# Side-chain swaps in a nanobody against ribosomal protein L7

The target is 50S ribosomal protein L7 from Lactobacillaceae.

Target sequence, possibly a single domain: MNKFLNLLGLAVRAGKYISGTELTVNGIRAGKVKLVVMADNCSPRTKKDLHNKASYYNVPVVDTIDSNSIKMAIGKDRKVMGITDLGFAKRLKEIMDN

Starting nanobody, numbered sequentially rather than by an antibody scheme: ELQLVESGGGLVQAGGSLTVSCAASGRTFSKLNMAWSRQAPGKERELVAGIDYSGETEYADTVKGRFTISRDNAKNTLYLQMNSLKPEDTAMYYCAAYEIRRRYVLSFKRYWGQGTQVTVSG

Computed backbone of the complex, before any changes:
Amino acid sequence: MNKFLNLLGLAVRAGKYISGTELTVNGIRAGKVKLVVMADNCSPRTKKDLHNKASYYNVPVVDTIDSNSIKMAIGKDRKVMGITDLGFAKRLKEIMDN
Amino acid sequence: ELQLVESGGGLVQAGGSLTVSCAASGRTFSKLNMAWSRQAPGKERELVAGIDYSGETEYADTVKGRFTISRDNAKNTLYLQMNSLKPEDTAMYYCAAYEIRRRYVLSFKRYWGQGTQVTVSG
Repeated sequence: MNKFLNLLGLAVRAGKYISGTELTVNGIRAGKVKLVVMADNCSPRTKKDLHNKASYYNVPVVDTIDSNSIKMAIGKDRKVMGITDLGFAKRLKEIMDN
Repeated sequence: ELQLVESGGGLVQAGGSLTVSCAASGRTFSKLNMAWSRQAPGKERELVAGIDYSGETEYADTVKGRFTISRDNAKNTLYLQMNSLKPEDTAMYYCAAYEIRRRYVLSFKRYWGQGTQVTVSG
């Protein structure tokens, strides 16, 4: 978990992200989002919407991280984000799959 | 292994209607998110319509009101009813299925059929 949050913070500081439900969905549709990161306290409706969009566009989703951990890692209170850099996205996914 | 076989494509005049079907085998169909995508010559493949395991649907703006996606879980079949067809709907239509893969990351294994050609003349 610590490796994931540190790298997430780096991706955010590098500007390699989109935040917010609508912007993330649009980024998925446009092929710009390579990994979705969601807080574990997103509403069921928000989770369903993002999961469906991610499935149709074959984008992986991390949705198990508590919102306080995200806030501490990136310095912002964000529930939905899209990582837009393929390198960051692949590494974030690999850390979670181990 | 999940297999997807499309059928029902053909030549149709502008303004006409056509239904394409996709038969799925090898996995539990009722748990899959499904979609139709299309690829016209010289263009990238684009999502046309999606339907999730619970029956909720979505459509590309270019086909809203004209196309209807549906599924029959008893027959393991996905359908796309296409009405008011236009020459720009001419494309190879592909069935897609999305199998959820979970550990700590929700990811999807995507399966494609081989496609069925729809050609709209006029």

None of these binders has been made or assayed; their structures and binding effects are all computed.

## CDR3 and its neighbours

Step 1 changes the starting binder, the first baseline, from E to K at position 58 and from F to Y at position 108. Predicted binding goes down sharply. In the baseline, binder E58 in CDR2 forms a salt bridge with target K53, and binder F108 in CDR3 rests on target A54, S55 and V59. The variant cannot be placed reliably, so its contacts are unknown. Repulsion between lysines is plausible, but either swap could be responsible, and neither is kept.

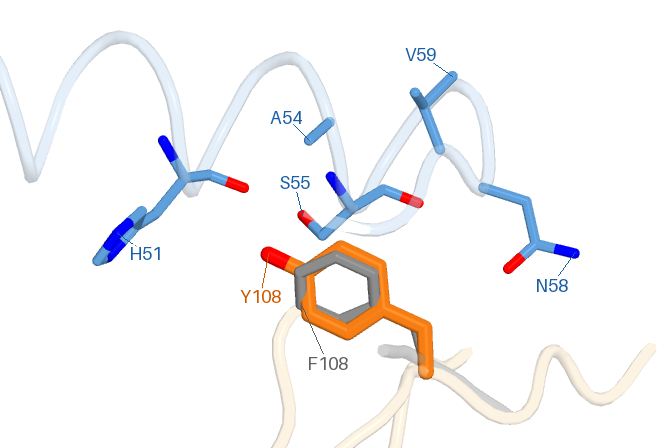
F to Y at position 108, laid onto the baseline pose near target A54, S55 and V59, with the old side chain gray, the new one orange and target residues blue. Dashes in these pictures mark polar contacts in a single prediction; the discussion ignores those that don't recur across predictions.

The likely effect of step 2, V to T at position 105, is that modelled binding gets much stronger. The CDR3 valine lies against target V62, K93, M96 and D97. Threonine keeps the packing on V62 and K93 and hydrogen bonds to D97 through both side chain and backbone, while the backbone of binder Y104 also reaches D97. A hydroxyl on a side chain of nearly the same shape appears to suit this partly polar site. The variant becomes the baseline.

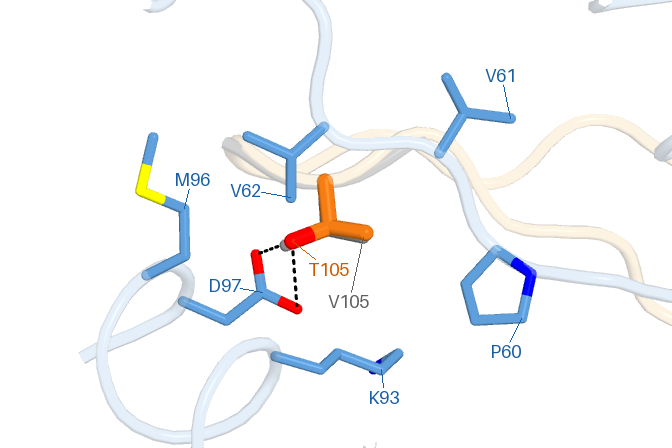
V to T at position 105, beside target V62, K93, M96 and D97.

With R to G at position 103 and S to T at position 107, in step 3, affinity is expected to decrease. Binder R103 only grazes target D97, and glycine makes no lasting contact; either residue at 107 just brushes target P60 and K93. However, the backbone hydrogen bonds from binder Y104 and T105 to D97 disappear, perhaps because glycine loosens the loop. The baseline stands.

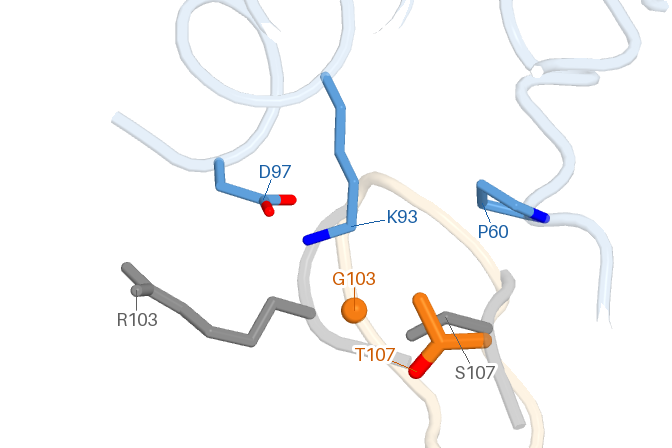
R to G at position 103 and S to T at position 107, near target P60, K93 and D97.

## Along the target helix from R45 to Y57

Step 4 pairs D to N at position 52 with S to T at position 107: predicted binding falls steeply. Binder D52 in CDR2 forms a salt bridge with target K48. The neutral asparagine keeps the contacts with target N52 and Y56 but loses that bridge, and binder E56 loses its bridge to target R45. Position 107 again hardly meets the target, so the missing charge is the likelier cause. Both swaps are dropped.

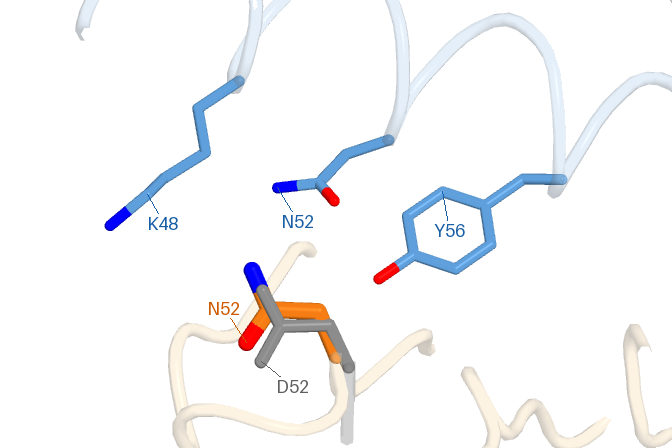
D to N at binder position 52, facing target K48, N52 and Y56.

The expected effect of step 5, Y to N at position 98, is much weaker binding. This CDR3 tyrosine covers target S55 and Y56 and hydrogen bonds to the Y56 backbone. Asparagine hydrogen bonds to S55, as binder R110 now does, but no longer reaches Y56. The new polar contacts seem a poor substitute for the ring's packing, and the tyrosine stays.

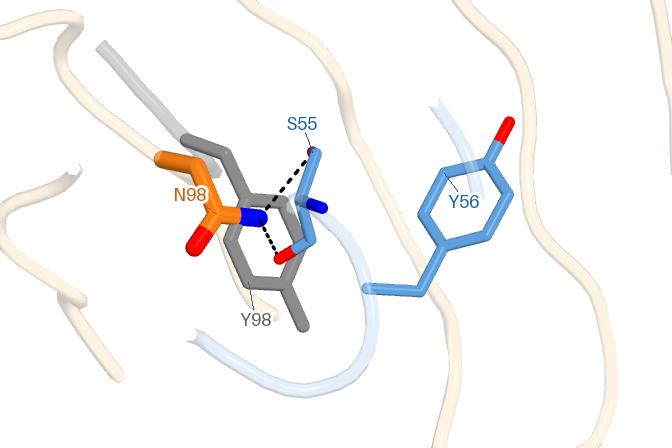
Y to N at binder position 98, beside target S55 and Y56.

In step 6, with F to Y at position 108 alone, computed affinity decreases greatly. The ring still sits on target A54 and S55, and its new hydroxyl hydrogen bonds to the backbone of target H51. These contacts do not explain the loss, though crowding or the cost of stripping water from the hydroxyl might. The swap is rejected, and its effect here means that step 1 cannot be blamed simply on the charge reversal.

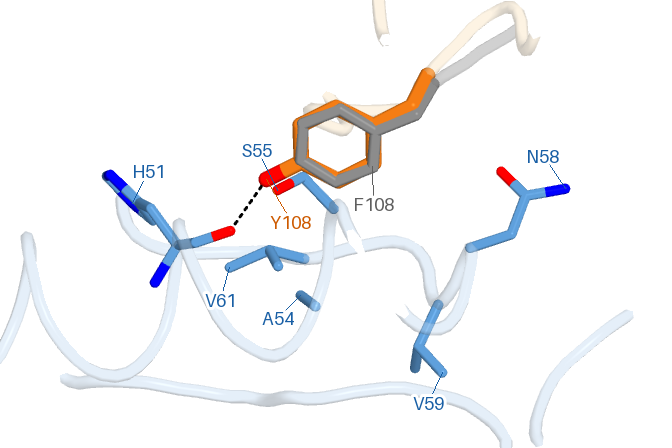
F to Y at position 108, among target H51, A54, S55 and V59.

Step 7 combines S to D at position 54 with Y to R at position 104: predicted binding goes up. In CDR2, the serine's hydrogen bond to target K48 becomes a salt bridge. In CDR3, arginine lies against target M96 as tyrosine does, but lacks the backbone hydrogen bond to target D97. Binder N33 also loses its hydrogen bond to target N52. The new charge pair is a tempting explanation, but this step cannot separate the swaps. Both enter the baseline.

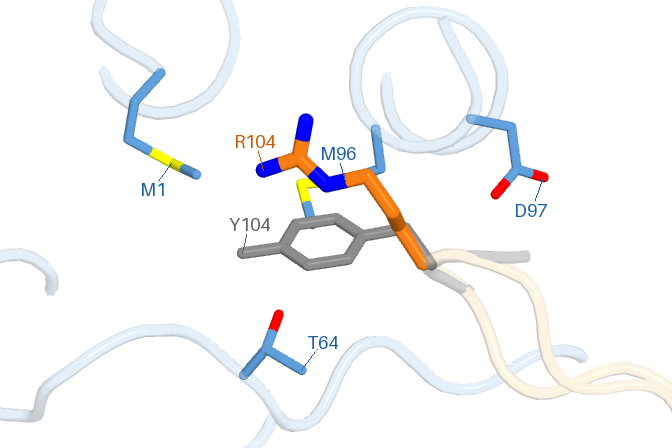
Y to R at position 104, near target M1, T64, M96 and D97.

## The target loop around V61 and D63

The likely effect of step 8, R to Q at position 102, is that predicted binding gets weaker. The CDR3 arginine forms a salt bridge with target D63, whereas the shorter, uncharged glutamine finds no steady partner. Binder N33 regains its hydrogen bond to target N52, apparently too little to replace the charge pair. The arginine is retained.

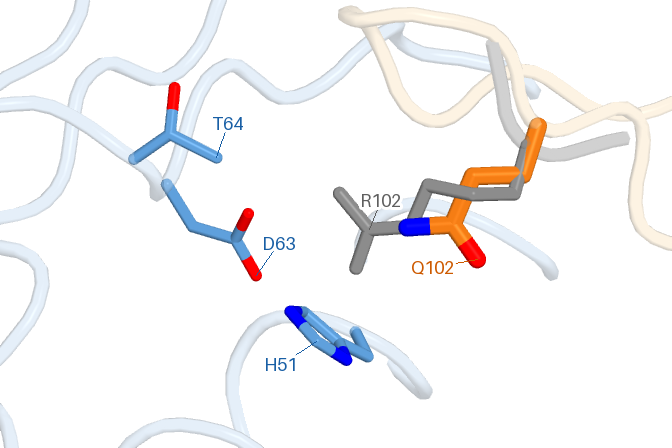
R to Q at position 102, near target H51, D63 and T64.

Given T to N at position 105 and F to L at position 108, in step 9, affinity is expected to drop sharply. Asparagine gives up the threonine's contacts with target K93 and D97 and only skims target H51 and V61. Leucine touches only target S55, where the baseline's phenylalanine spans A54, S55 and V59. The binder also shifts, gaining salt bridges in CDR2 but losing the one from its R102 to target D63. Either swap may unseat the loop, and neither is carried forward.

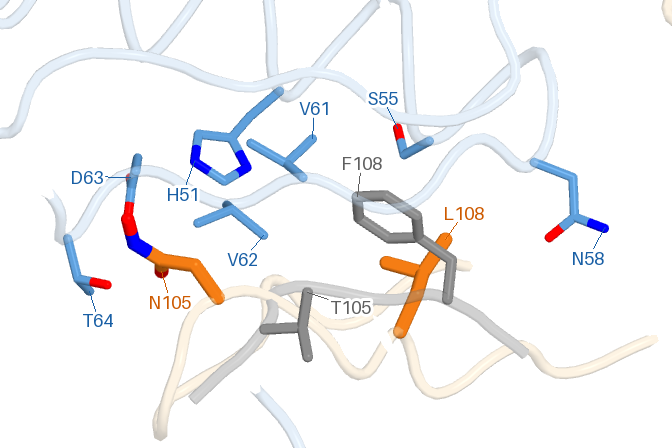
T to N at position 105 and F to L at position 108, with target H51, S55, V61 and D63.

Step 10 makes the swaps R to S at position 103 and L to F at position 106: modelled binding goes down a long way. In this baseline, binder R103 leans on target D97 and hydrogen bonds to its backbone; serine does neither. Phenylalanine preserves the backbone pairing with target V61 and the contact with H51, but its side chain meets D63 instead of V61. Binder R102 loses its bridge to D63, possibly displaced by the ring. The baseline is unchanged.

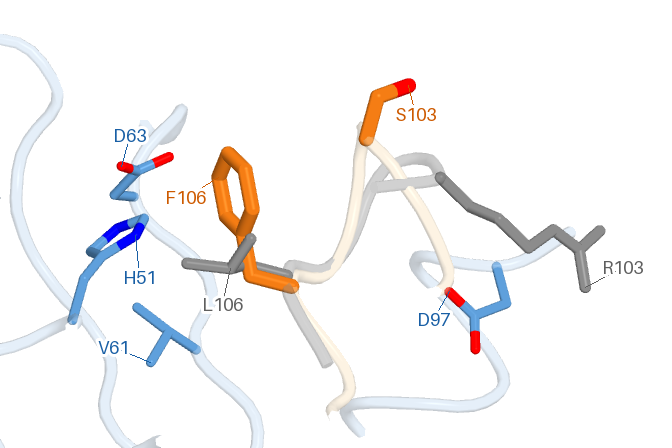
R to S at position 103 and L to F at position 106, with target H51, V61, D63 and D97.

For step 11, R to H at position 102 with T to N at position 105, the predicted effect is far weaker binding. Histidine scarcely reaches target D63, and asparagine again abandons target K93 and D97. Further away, binder Y98 loses its hydrogen bond to the backbone of target Y56. Both variants with N105 lose the D97 contacts, suggesting that threonine's shape matters as well as its polarity. Both swaps are set aside.

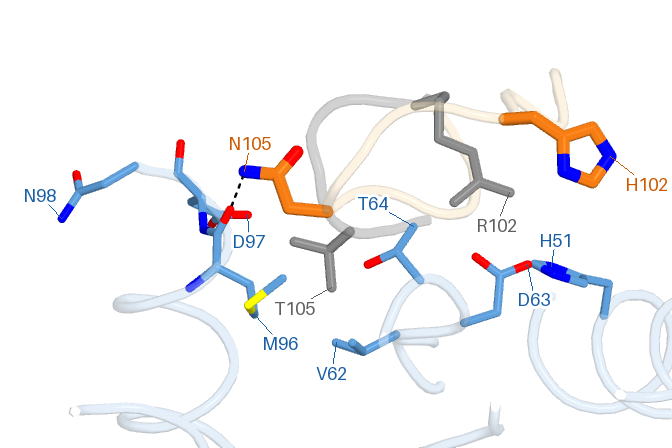
R to H at position 102 and T to N at position 105, near target V62, D63, M96 and D97.

## CDR2 and the helix face

In the event of D to N at position 52 and L to V at position 106, step 12, predicted affinity decreases. Asparagine loses the salt bridge to target K48 and the hydrogen bond to target N52. Valine holds on to target V61 but falls short of H51. The penalty is milder than in step 4, perhaps because binder D54 and E56 now engage K48, although the accompanying swap also differs. Neither swap is kept.

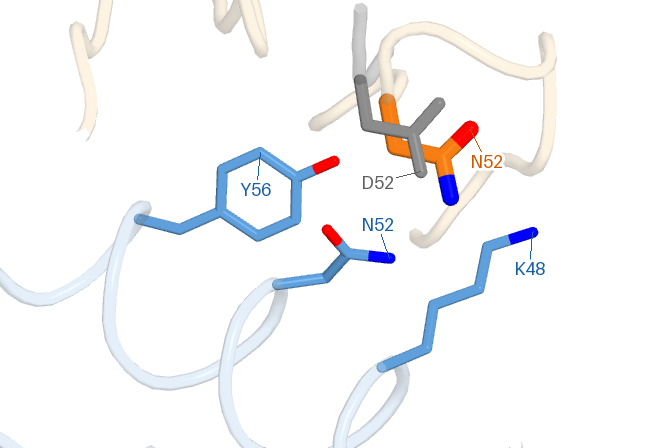
D to N at binder position 52, with target K48, N52 and Y56.

Step 13 brings I to L at position 51 and F to N at position 108: computed binding goes down heavily. Baseline I51 meets target Y56 through its backbone, which leucine could in principle also do, whereas binder F108 offers a broad nonpolar face that asparagine lacks. That makes position 108 the stronger suspect, but the variant has no dependable pose in which to check. The baseline holds.

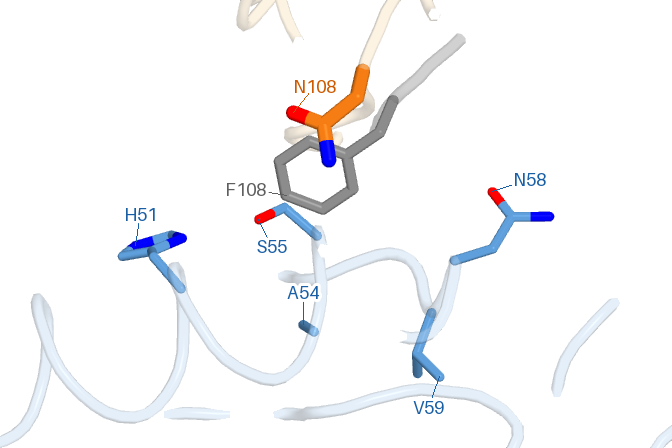
F to N at position 108, with target H51, A54, S55 and V59.

The expected result of step 14, D to E at position 52 and E to R at position 56, is much weaker binding. Glutamate at 52 still bridges to target K48, but the backbone hydrogen bond to target Y56 is gone. Arginine at 56 forfeits the salt bridge with target R45 and puts a positive charge beside K48. Repulsion in this basic patch probably contributes, and the longer acid may too. Both swaps are discarded.

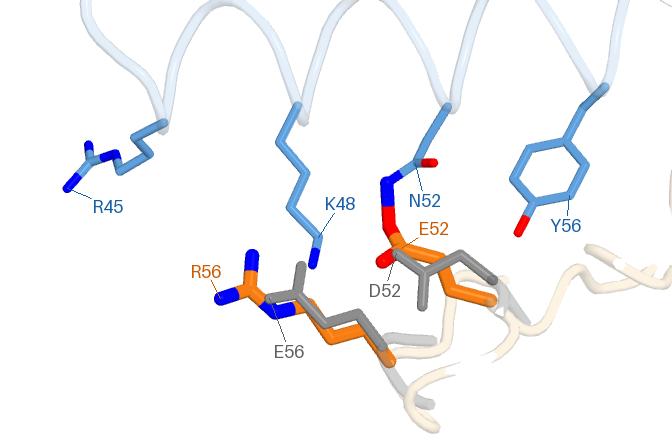
D to E at position 52 and E to R at position 56, facing target R45, K48, N52 and Y56.

## Around target M96 and D97

With E to D at position 56 and R to Y at position 104, in step 15, affinity is predicted to decrease. The shorter acid pairs with target K48 instead of R45. Tyrosine lies against target M96 and D97 and restores the backbone hydrogen bond to D97. The cost could come from leaving R45, from removing the binder's arginine, or from both, and the baseline is retained.

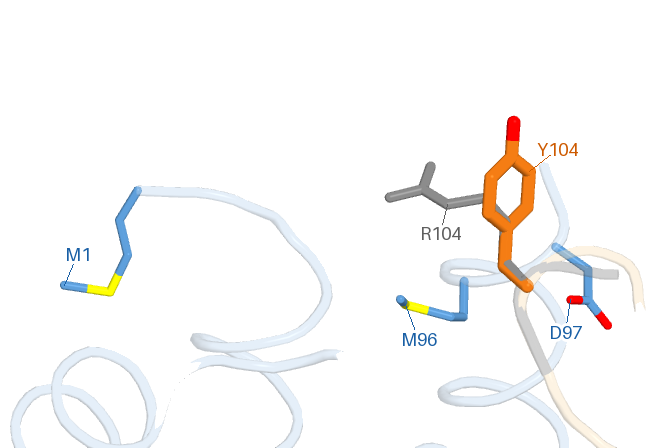
R to Y at position 104, beside target M1, M96 and D97.

Step 16 joins Y to N at position 98 with R to L at position 104: predicted binding falls markedly. Asparagine touches target S55 but loses Y56, and new hydrogen bonds from binder R110 to the target backbone there do not appear to compensate. Leucine keeps the contact with target M96. Step 5 suggests that losing the tyrosine could suffice for a fall of this size. Neither swap is adopted.

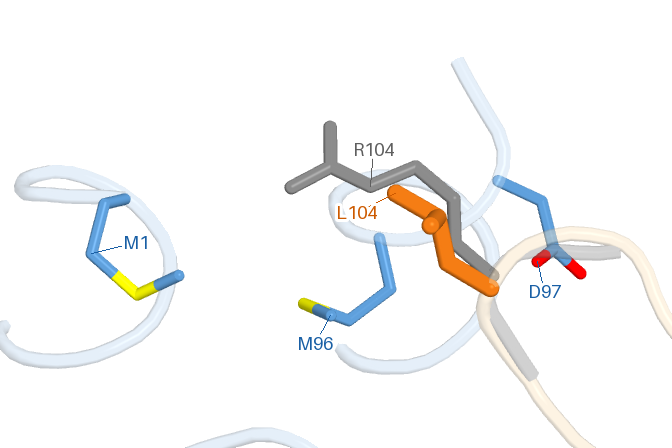
R to L at position 104, with target M1, M96 and D97.

Step 17 isolates R to L at position 104, and the modelled effect is weaker binding. Leucine rests on target M96 and even adds a backbone hydrogen bond to D97, so the contacts do not account for the result. One possibility, consistent with steps 7 and 15, is a longer-range attraction between arginine and acidic target residues such as D97. The arginine stays.

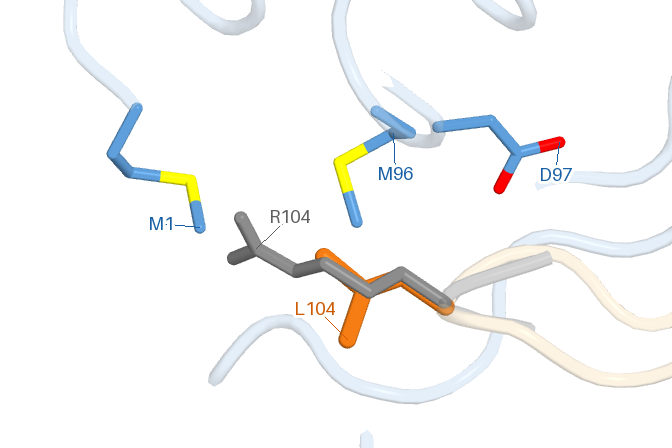
R to L at position 104, near target M1, M96 and D97.

## The CDR1 and CDR2 side

In the event of D to I at position 54, step 18, predicted affinity stays about the same. The salt bridge with target K48 gives way to packing against that lysine. Packing may repay the loss, or the bridge may add little when binder D52 already pairs with K48. This hints that position 104 matters more in step 7. The baseline keeps D54.

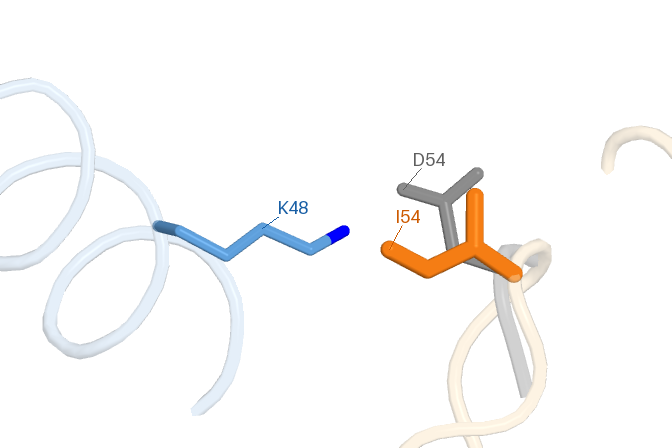
D to I at position 54, beside target K48.

Step 19 makes the swaps F to D at position 29, in CDR1, and T to I at position 57, in CDR2: predicted binding goes up. Neither position is in steady contact with the target before or after, so direct contacts offer no explanation. An effect on loop shape or overall charge is possible, but neither swap can be credited alone. Both are carried forward.

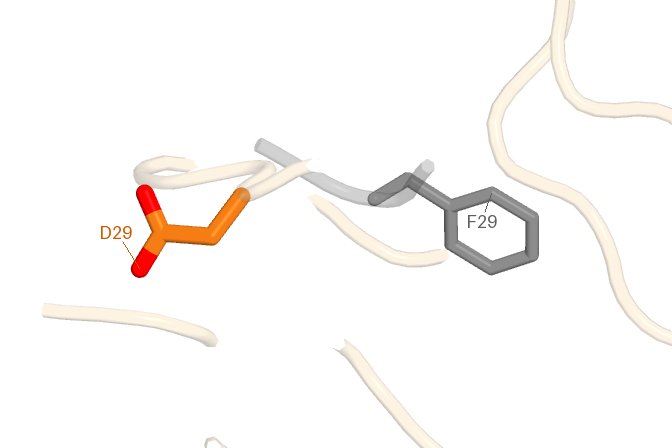
F to D at position 29, with the earlier binder laid onto the variant's pose and no target residue near enough to draw.

## The whole interface

The best design in the series comes from step 19, and its predicted binding is far stronger than that of the start, with a confidently modelled interface. It carries F to D at position 29, S to D at position 54, T to I at position 57, Y to R at position 104 and V to T at position 105.

Final sequence: ELQLVESGGGLVQAGGSLTVSCAASGRTDSKLNMAWSRQAPGKERELVAGIDYDGEIEYADTVKGRFTISRDNAKNTLYLQMNSLKPEDTAMYYCAAYEIRRRRTLSFKRYWGQGTQVTVSG

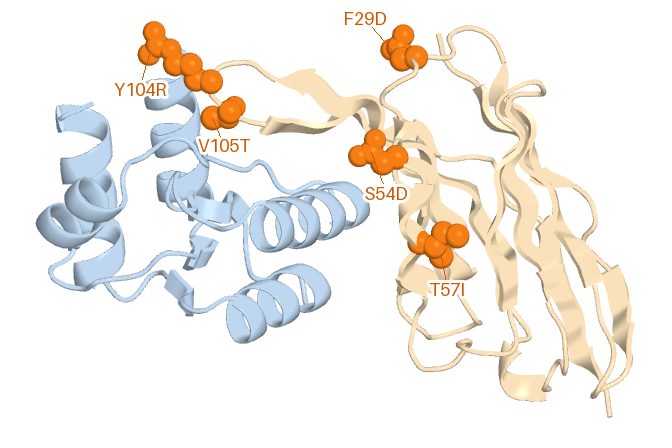
The final complex, with the target pale blue, the binder pale orange and the side chains that differ from the start as orange spheres.

Along the target helix, the predictions favor acids opposite the basic residues: binder D52 at target K48, binder E56 at target R45 and, less directly tested, binder E58 at target K53. Binder position 54 accepts either aspartate or isoleucine. Over target A54 to Y56, they favor particular aromatic rings, tyrosine at binder position 98 and phenylalanine at 108.

Elsewhere in CDR3, they favor arginine at 102 for target D63, arginine at 104 beside target M96, and threonine at 105, which combines compact packing with hydrogen bonding to target D97. Binder R103 and L106 seem worth retaining, as do D29 and I57, although the evidence for each comes only from paired swaps.

The predictions disfavor neutralizing binder D52 or R102, placing positive charge against the basic helix, shrinking the rings at 98 and 108, or adding a hydroxyl to F108. An extra hydrogen bond is not enough to recommend a swap: at positions 98, 104 and 108, variants that form new ones are still predicted to bind more weakly.